# Edits to a minibinder against a bacterial TRASH domain-containing protein

The target was a bacterial TRASH domain-containing protein, or possibly one domain of it. Its site comprised a long, largely hydrophobic N-terminal helix and the loops, strands and helix that follow. A script edited a helical minibinder of 94 residues, making each mutant from the template, the best design up to that point. All structures and outcomes were computational predictions, and none was measured in a laboratory.

Target sequence: MLVKPLIYLLVGFLIYTAYQIIKQALTKNSTPPPEKTSRGEEMLLDPECGTYIPRNGAIKAQVKGSTHYFCSAECRDKYLNRS

Starting binder sequence: SAYEKMVSIVEETMTKLLLIPDAANNLINEAKNMPGPEEEIKKIVKKAITSQLSLVIKAIEKIIKILEEEGEYEEDIEFAEEIKEFLEALRAAN

The predicted pose of the binder on its target:
């Protein structure tokens, strides 16, 4: 089964996207202002796993009368099962 | 099929990984307009990298569960677990 290629793809993509973050953090030049194109640029904390994820990639759920955001449906379901 | 489920997990994870640099870079640009931006930028980068590592670690965990359900993939499970442990160590060091 082609599991190793899938994992290599994930890791390679992780490295690529991490590089983009680090490159911007080290750049002294003013970048052209990004057009504000997304309401999801805000980073939201998943209370189940402690992962921060952009709003566009987060799963919203109402729990105990409060709105919470999750990185995945699995985290949402685990949190709901706690109470 | 099991393979299709694993490909779907990878695709979903890659989609979420693509969103993080844009969000982080917007926050970094805002921080550069504030007094003492270096500390805030470091915090943003650390949170973003931790988030990326967590997404990939969870994806690998899902893949391992699928492989365990299929059976006969012990070598692939061992490989995936080794990669997961390495990424967990990176996350802890970050």
């Amino acid at each position: 089964m082609l599991v190793k290629p899938l994992i290599y793809l994930l890791v390679g993509f992780l490295i690529y996207t991490a590089y983009q973050i680090i490159k911007q953090a080290l750049t002294k030049n003013s970048t052209p202002p990004p057009e504000k194109t997304s309401r999801g640029e805000e980073m939201l904390l998943d209370p189940e796993c402690g992962t921060y994820i952009p709003r566009n990639g987060a799963i919203k759920a109402q729990v105990k009368g409060s709105t919470h955001y999750f990185c995945s449906a699995e985290c949402r379901d685990k949190y709901l099962n706690r109470s | 099929s099991a393979y299709e489920k694993m490909v779907s997990i990878v695709e979903e994870t890659m989609t979420k990984l693509l969103l993080i640099p844009d969000a982080a870079n917007n926050l970094i640009n805002e921080a550069k307009n504030m007094p003492g931006p270096e500390e805030e930028i470091k915090k943003i980068v650390k949170k973003a990298i931790t988030s990326q590592l967590s997404l990939v670690i969870k994806a690998i965990e899902k893949i391992i569960k699928i492989l365990e359900e299929e059976g006969e993939y012990e070598e692939d499970i061992e490989f995936a677990e080794e990669i997961k442990e390495f990424l967990e160590a990176l996350r802890a060091a970050n």

## K32G

K32, in the binder's first helix, formed a hydrogen bond to the backbone of target T27. Its replacement by glycine was predicted to be harmless, and the template was kept. G32 made no lasting contact, and binder N29 lost its hydrogen bond to target Q24, suggesting that these polar links contributed little.

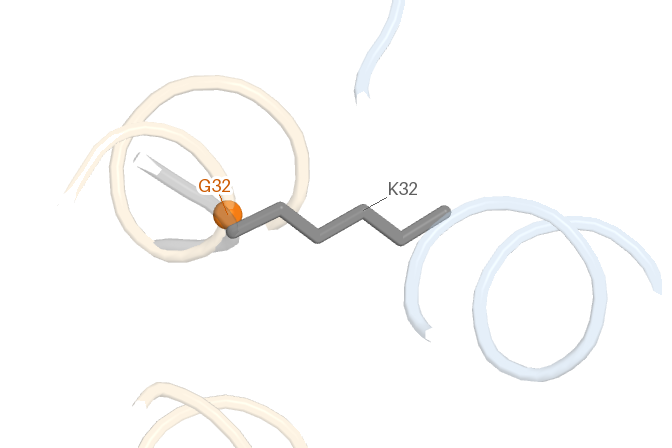
K32G, with the old binder laid onto the new pose; close-ups show the old side chain in gray, the new in orange and target residues in blue, though none is near enough here. The close-ups each come from a single predicted structure, whose polar contacts are dashed; the description keeps to bonds found in a majority of the models.

## D76I

Isoleucine replaced D76, which lay in the binder's third helix against target V3. Predicted binding was far weaker, and the edit was dropped. The mutant could not be placed reliably on the target, so its contacts offered no explanation.

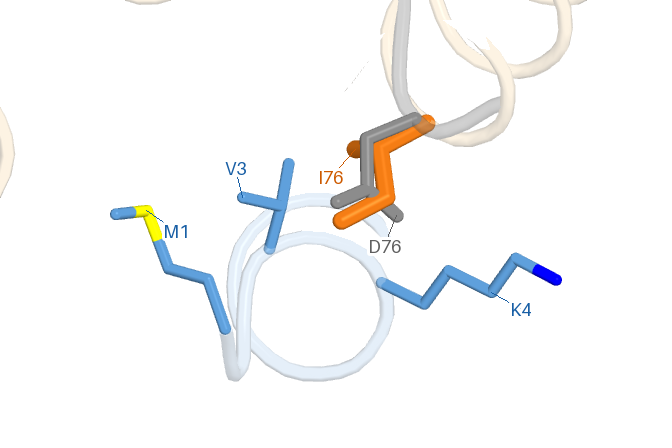
D76I laid onto the earlier pose, with target M1, V3 and K4.

## K58M

In the binder's second helix, K58 rested on target C49. Methionine there left predicted affinity about level and was not adopted. M58 touched target C49 and C71, probably standing in for the aliphatic part of lysine.

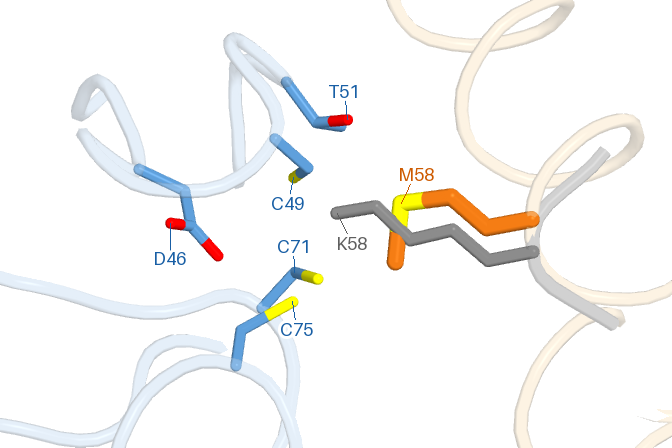
K58M among target residues including C49, T51 and C71.

## L55I

Binder L55, which had no persistent contact with the target, became isoleucine. The mutant matched the template in silico without replacing it. The pose shifted, but I55 also found no partner, which may explain why its shape mattered little.

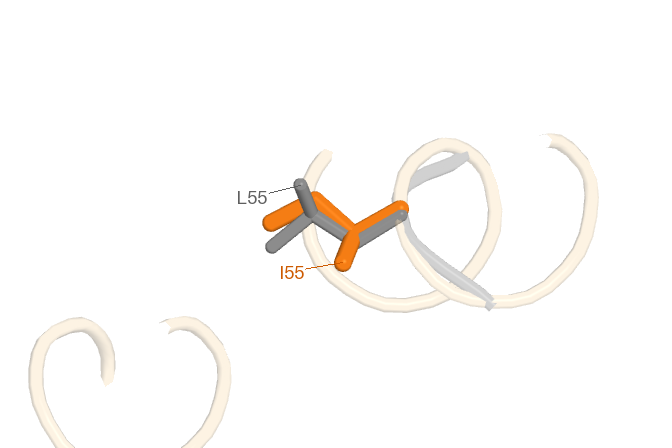
L55I, with the old binder laid onto the new pose and no target residue in range.

## L18Y

Tyrosine was substituted for L18, a first-helix residue that leaned on target F13. The edit was predicted to be neutral and was set aside. Y18 met the same residue, so an aromatic ring apparently offered no advantage over leucine.

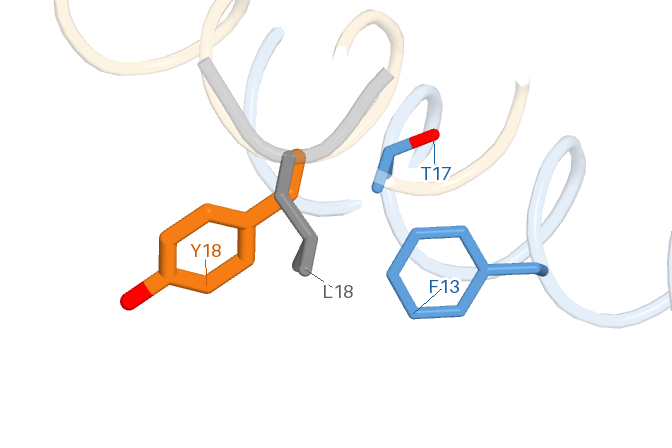
L18Y beside target F13 and T17.

## V56T

V56, in the binder's second helix, packed against target L14. Changing it to threonine was predicted to improve binding, and this mutant became the template. T56 reached target L10 as well as L14, while binder V10 lost contact with L10. Threonine resembles valine with a hydroxyl in place of a methyl group, and since no new hydrogen bond appeared, local repacking was a plausible cause.

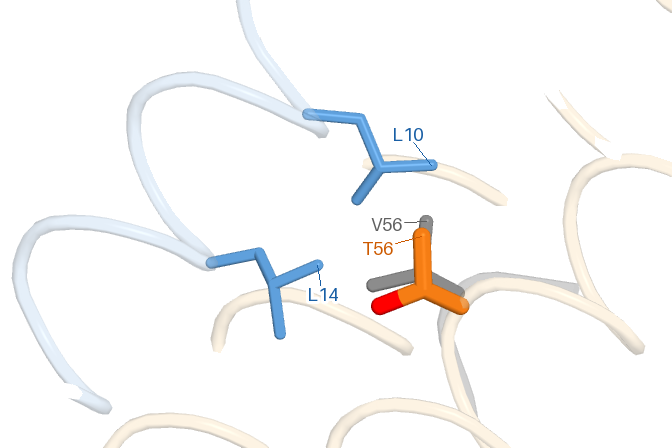
V56T with target L10 and L14.

## I41M/K47W

These edits both lay in the binder's second helix, where I41 touched target A25 and K47 touched target Y52. Together they were predicted to be harmful, and neither was kept. M41 and W47 retained those partners, but binder I20 and A23 parted from target P54, and A23 also from target E41. The added bulk may have disturbed the first helix's seating, although neither edit could be blamed individually.

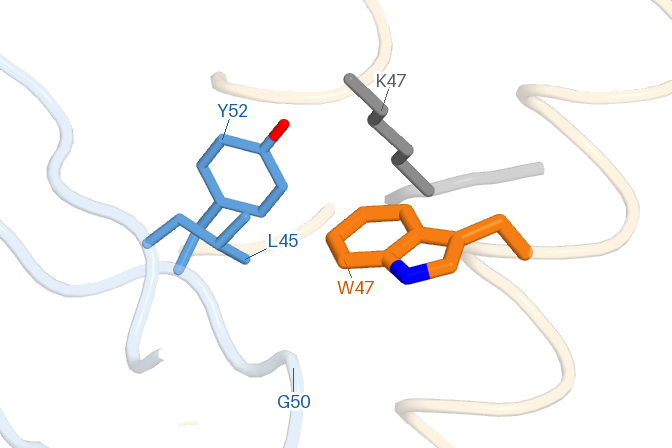
K47W with target L45, G50 and Y52.

## K43E

K43, a second-helix residue with no regular target partner, was changed to glutamate. Predicted binding was essentially unchanged, and the template stood. E43 did not engage the target either, so the charge reversal probably fell outside the interface.

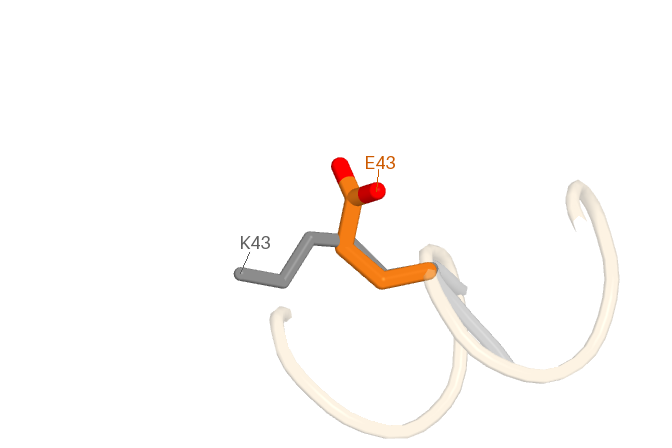
K43E, with no target residue close enough to draw.

## P21M/K43E

The edit at the noncontacting K43 was repeated alongside replacement of binder P21, which sat in the first helix against target T17, Q20 and I21. Predicted affinity rose sharply, and both edits were carried forward.

M21 kept proline's partners. Elsewhere, binder I20 gained contact with target I53, binder N29 met target S30, and binder N33 formed a hydrogen bond to that serine. Lost were the bond from binder N29 to target Q24 and the packing of binder A48 and Q52 on target I21 and L14, respectively. Because K43E alone had been neutral on the same template, P21M probably supplied the gain. Proline lacks the amide hydrogen used in helical hydrogen bonding, so methionine may have relaxed the helix while offering a flexible nonpolar surface.

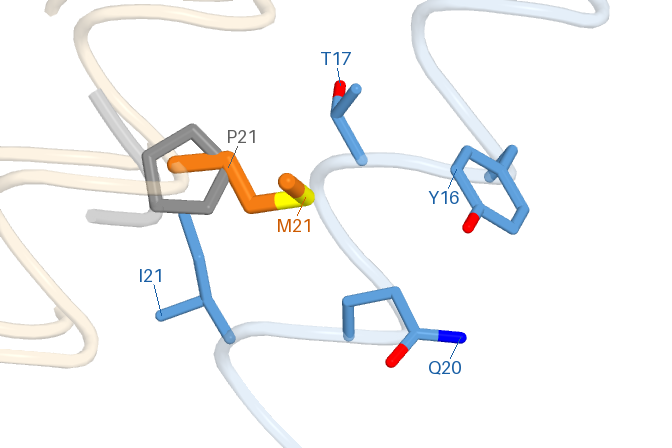
P21M with target Y16, T17, Q20 and I21.

## Q52W

Tryptophan replaced Q52, which donated or accepted a hydrogen bond between the binder's second helix and target T17. The mutant underperformed severely in silico and was discarded. W52 spread over target L14, T17, A18 and I21, but the hydrogen bond disappeared, as did contacts from binder I49 to target A18 and from binder L87 to target L14. The large ring may have crowded out its neighbors while depriving the threonine of a polar partner.

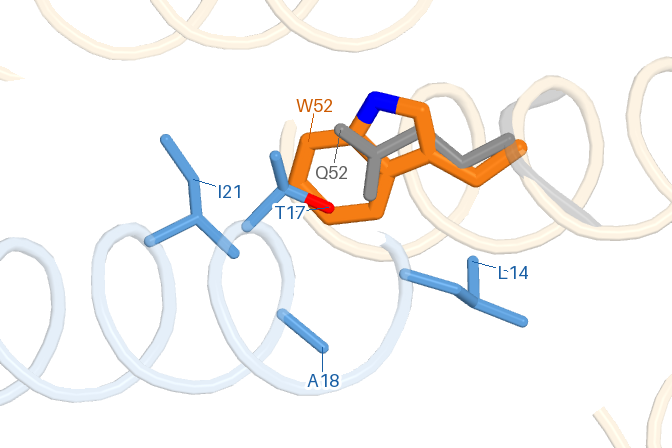
Q52W with target L14, T17, A18 and I21.

## L55I on the later template

Isoleucine was tried again at binder L55, which by now lay against target T51 and C71. Predicted affinity fell, so leucine stayed. I55 only grazed T51 and no longer reached C71, although binder K62 gained contact with target E74. Branching nearer the backbone seemed to matter once this position was engaged, which would explain why the same edit had earlier been tolerated.

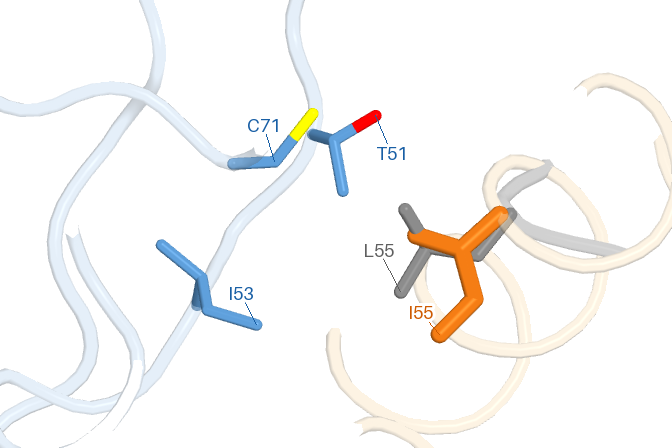
L55I with target T51, I53 and C71.

## K32R

Binder K32 now formed hydrogen bonds to the backbone of target Q24 and T27 and touched target S30. Arginine made little difference to predicted binding and was not retained. R32 kept those bonds and added the backbone of target A25, while binder N33 lost its bond to S30. As with glycine, the outcome seemed insensitive to bonding at this position.

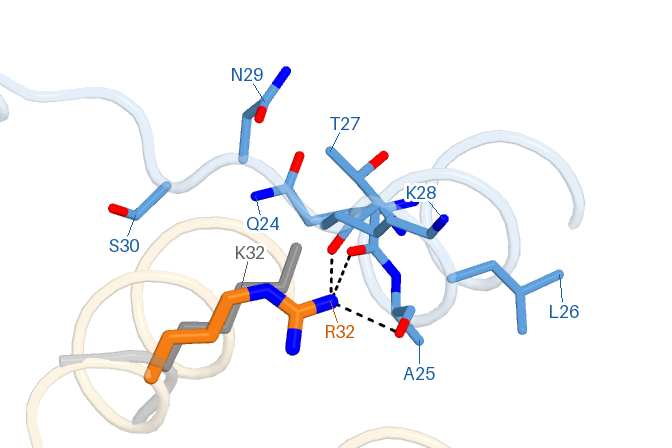
K32R alongside target residues Q24 to S30.

## M14V

M14, in the binder's first helix, spanned target L9 and F13. Shortening it to valine was predicted to be harmless, and the template remained. V14 reached only F13, but binder L18 gained target T17, perhaps offsetting the loss.

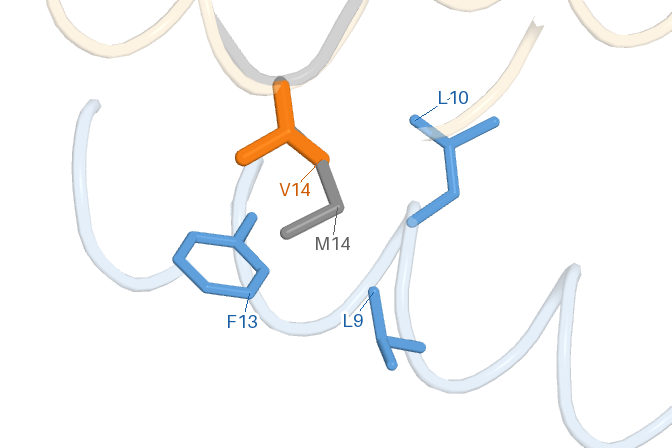
M14V with target L9, L10 and F13.

## L19E

Glutamate took the place of L19, a first-helix residue in contact with target N56. The edit was predicted to impair binding and was rejected. E19 merely brushed target P54 and G57, and binder K16 and I20 both lost target I53. A carboxylate is costly to remove from water and may have loosened this largely nonpolar patch.

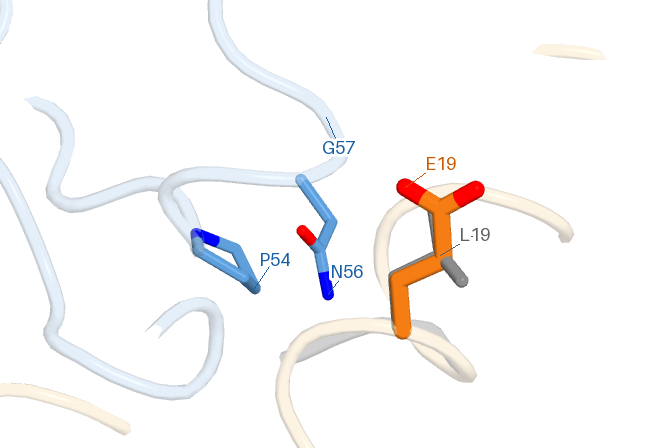
L19E with target P54, N56 and G57.

## D76E

Binder D76, still against target V3, was lengthened to glutamate. Predicted affinity held steady, and aspartate was kept. E76 preserved the contact. Set beside D76I, this suggested that the position favored an acidic or at least polar residue, perhaps because target K4 lay nearby.

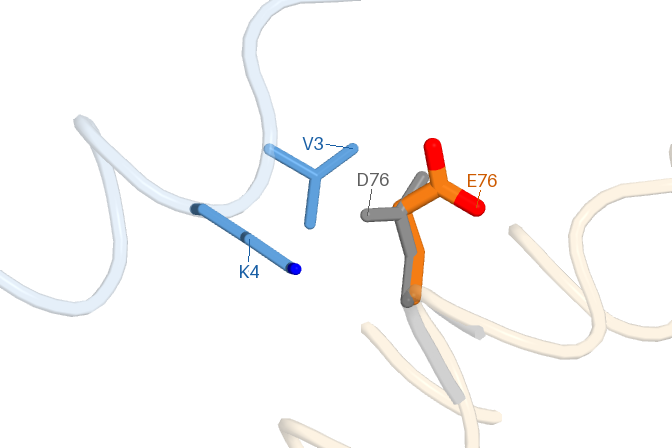
D76E with target V3 and K4.

## S54T

S54, in the binder's second helix, made only glancing contact with target T51. The threonine mutant outperformed the template in silico and succeeded it. T54 itself just skimmed target C49 and T51, but binder L19, A23 and N26 gained contacts with target P54, M43 and P34, respectively. The benefit may therefore have been indirect, arising from how the first helix settled.

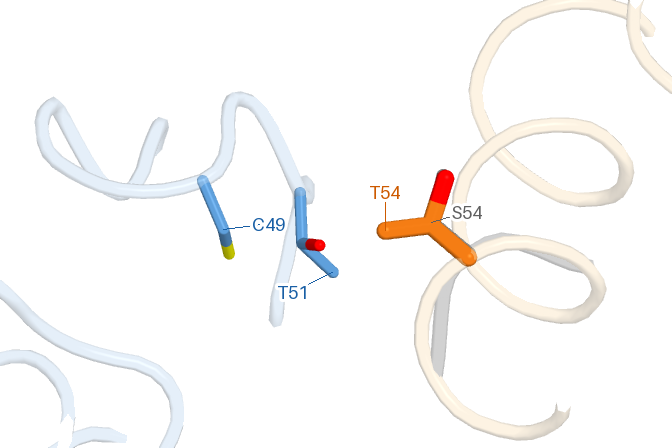
S54T with target C49 and T51.

## E75Y

Tyrosine replaced E75, which formed a salt bridge from the binder's third helix to target K4. Predicted binding was about the same, and the edit was not taken up. Y75 had no stable target contact, implying that the salt bridge was dispensable.

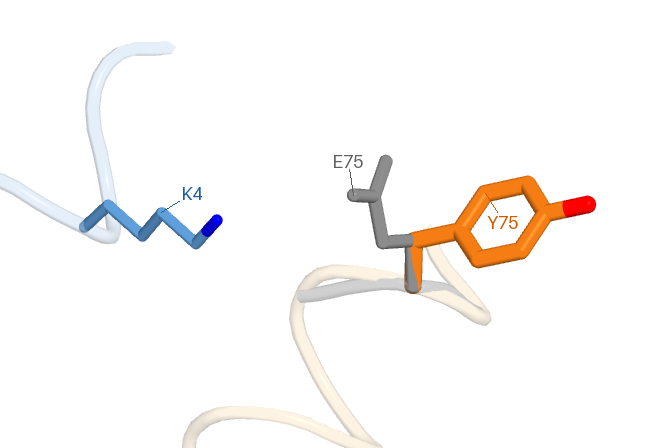
E75Y with target K4.

## The P21M/K43E/S54T/V56T design

The best design overall carried P21M/K43E/S54T/V56T. Its predicted binding was far stronger than that of the starting binder, and its interface was modelled with confidence.

Final binder sequence: SAYEKMVSIVEETMTKLLLIMDAANNLINEAKNMPGPEEEIKEIVKKAITSQLTLTIKAIEKIIKILEEEGEYEEDIEFAEEIKEFLEALRAAN

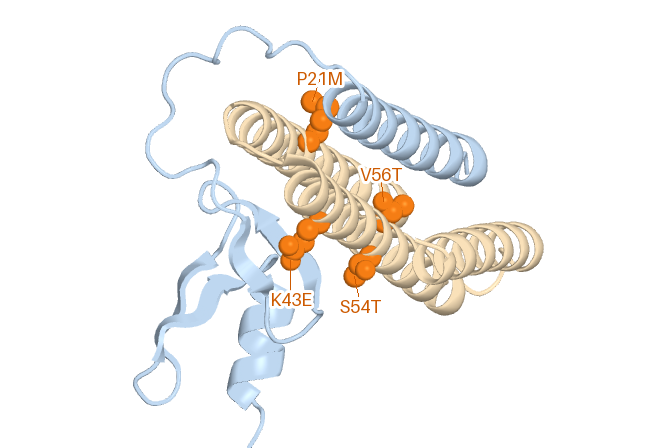
The final complex, with the target in pale blue, the binder in pale orange and side chains that differ from the start as orange spheres.

The predictions favored a binder that covered the target's long helix with mostly nonpolar side chains. Binder Y3, V7, V10, M14, L17, L18, I49, F79 and I83 lined it, although most were never edited. Against target T17, Q20 and I21, methionine appeared preferable to proline at binder position 21. Nearby, the models preferred a hydrogen-bonding glutamine at position 52 and threonine over valine at position 56.

On the target's strands and loops, the favored binder had leucine at positions 19 and 55 and threonine at 54, with its I20 and A23 seated on target P54. Binder position 76 accepted either acidic residue, while positions 14, 18, 32, 43, 58 and 75 tolerated the substitutions tried. The predictions argued most strongly against tryptophan at 52 and isoleucine at 76, and also against glutamate at 19, isoleucine at an engaged position 55, and the combination I41M/K47W.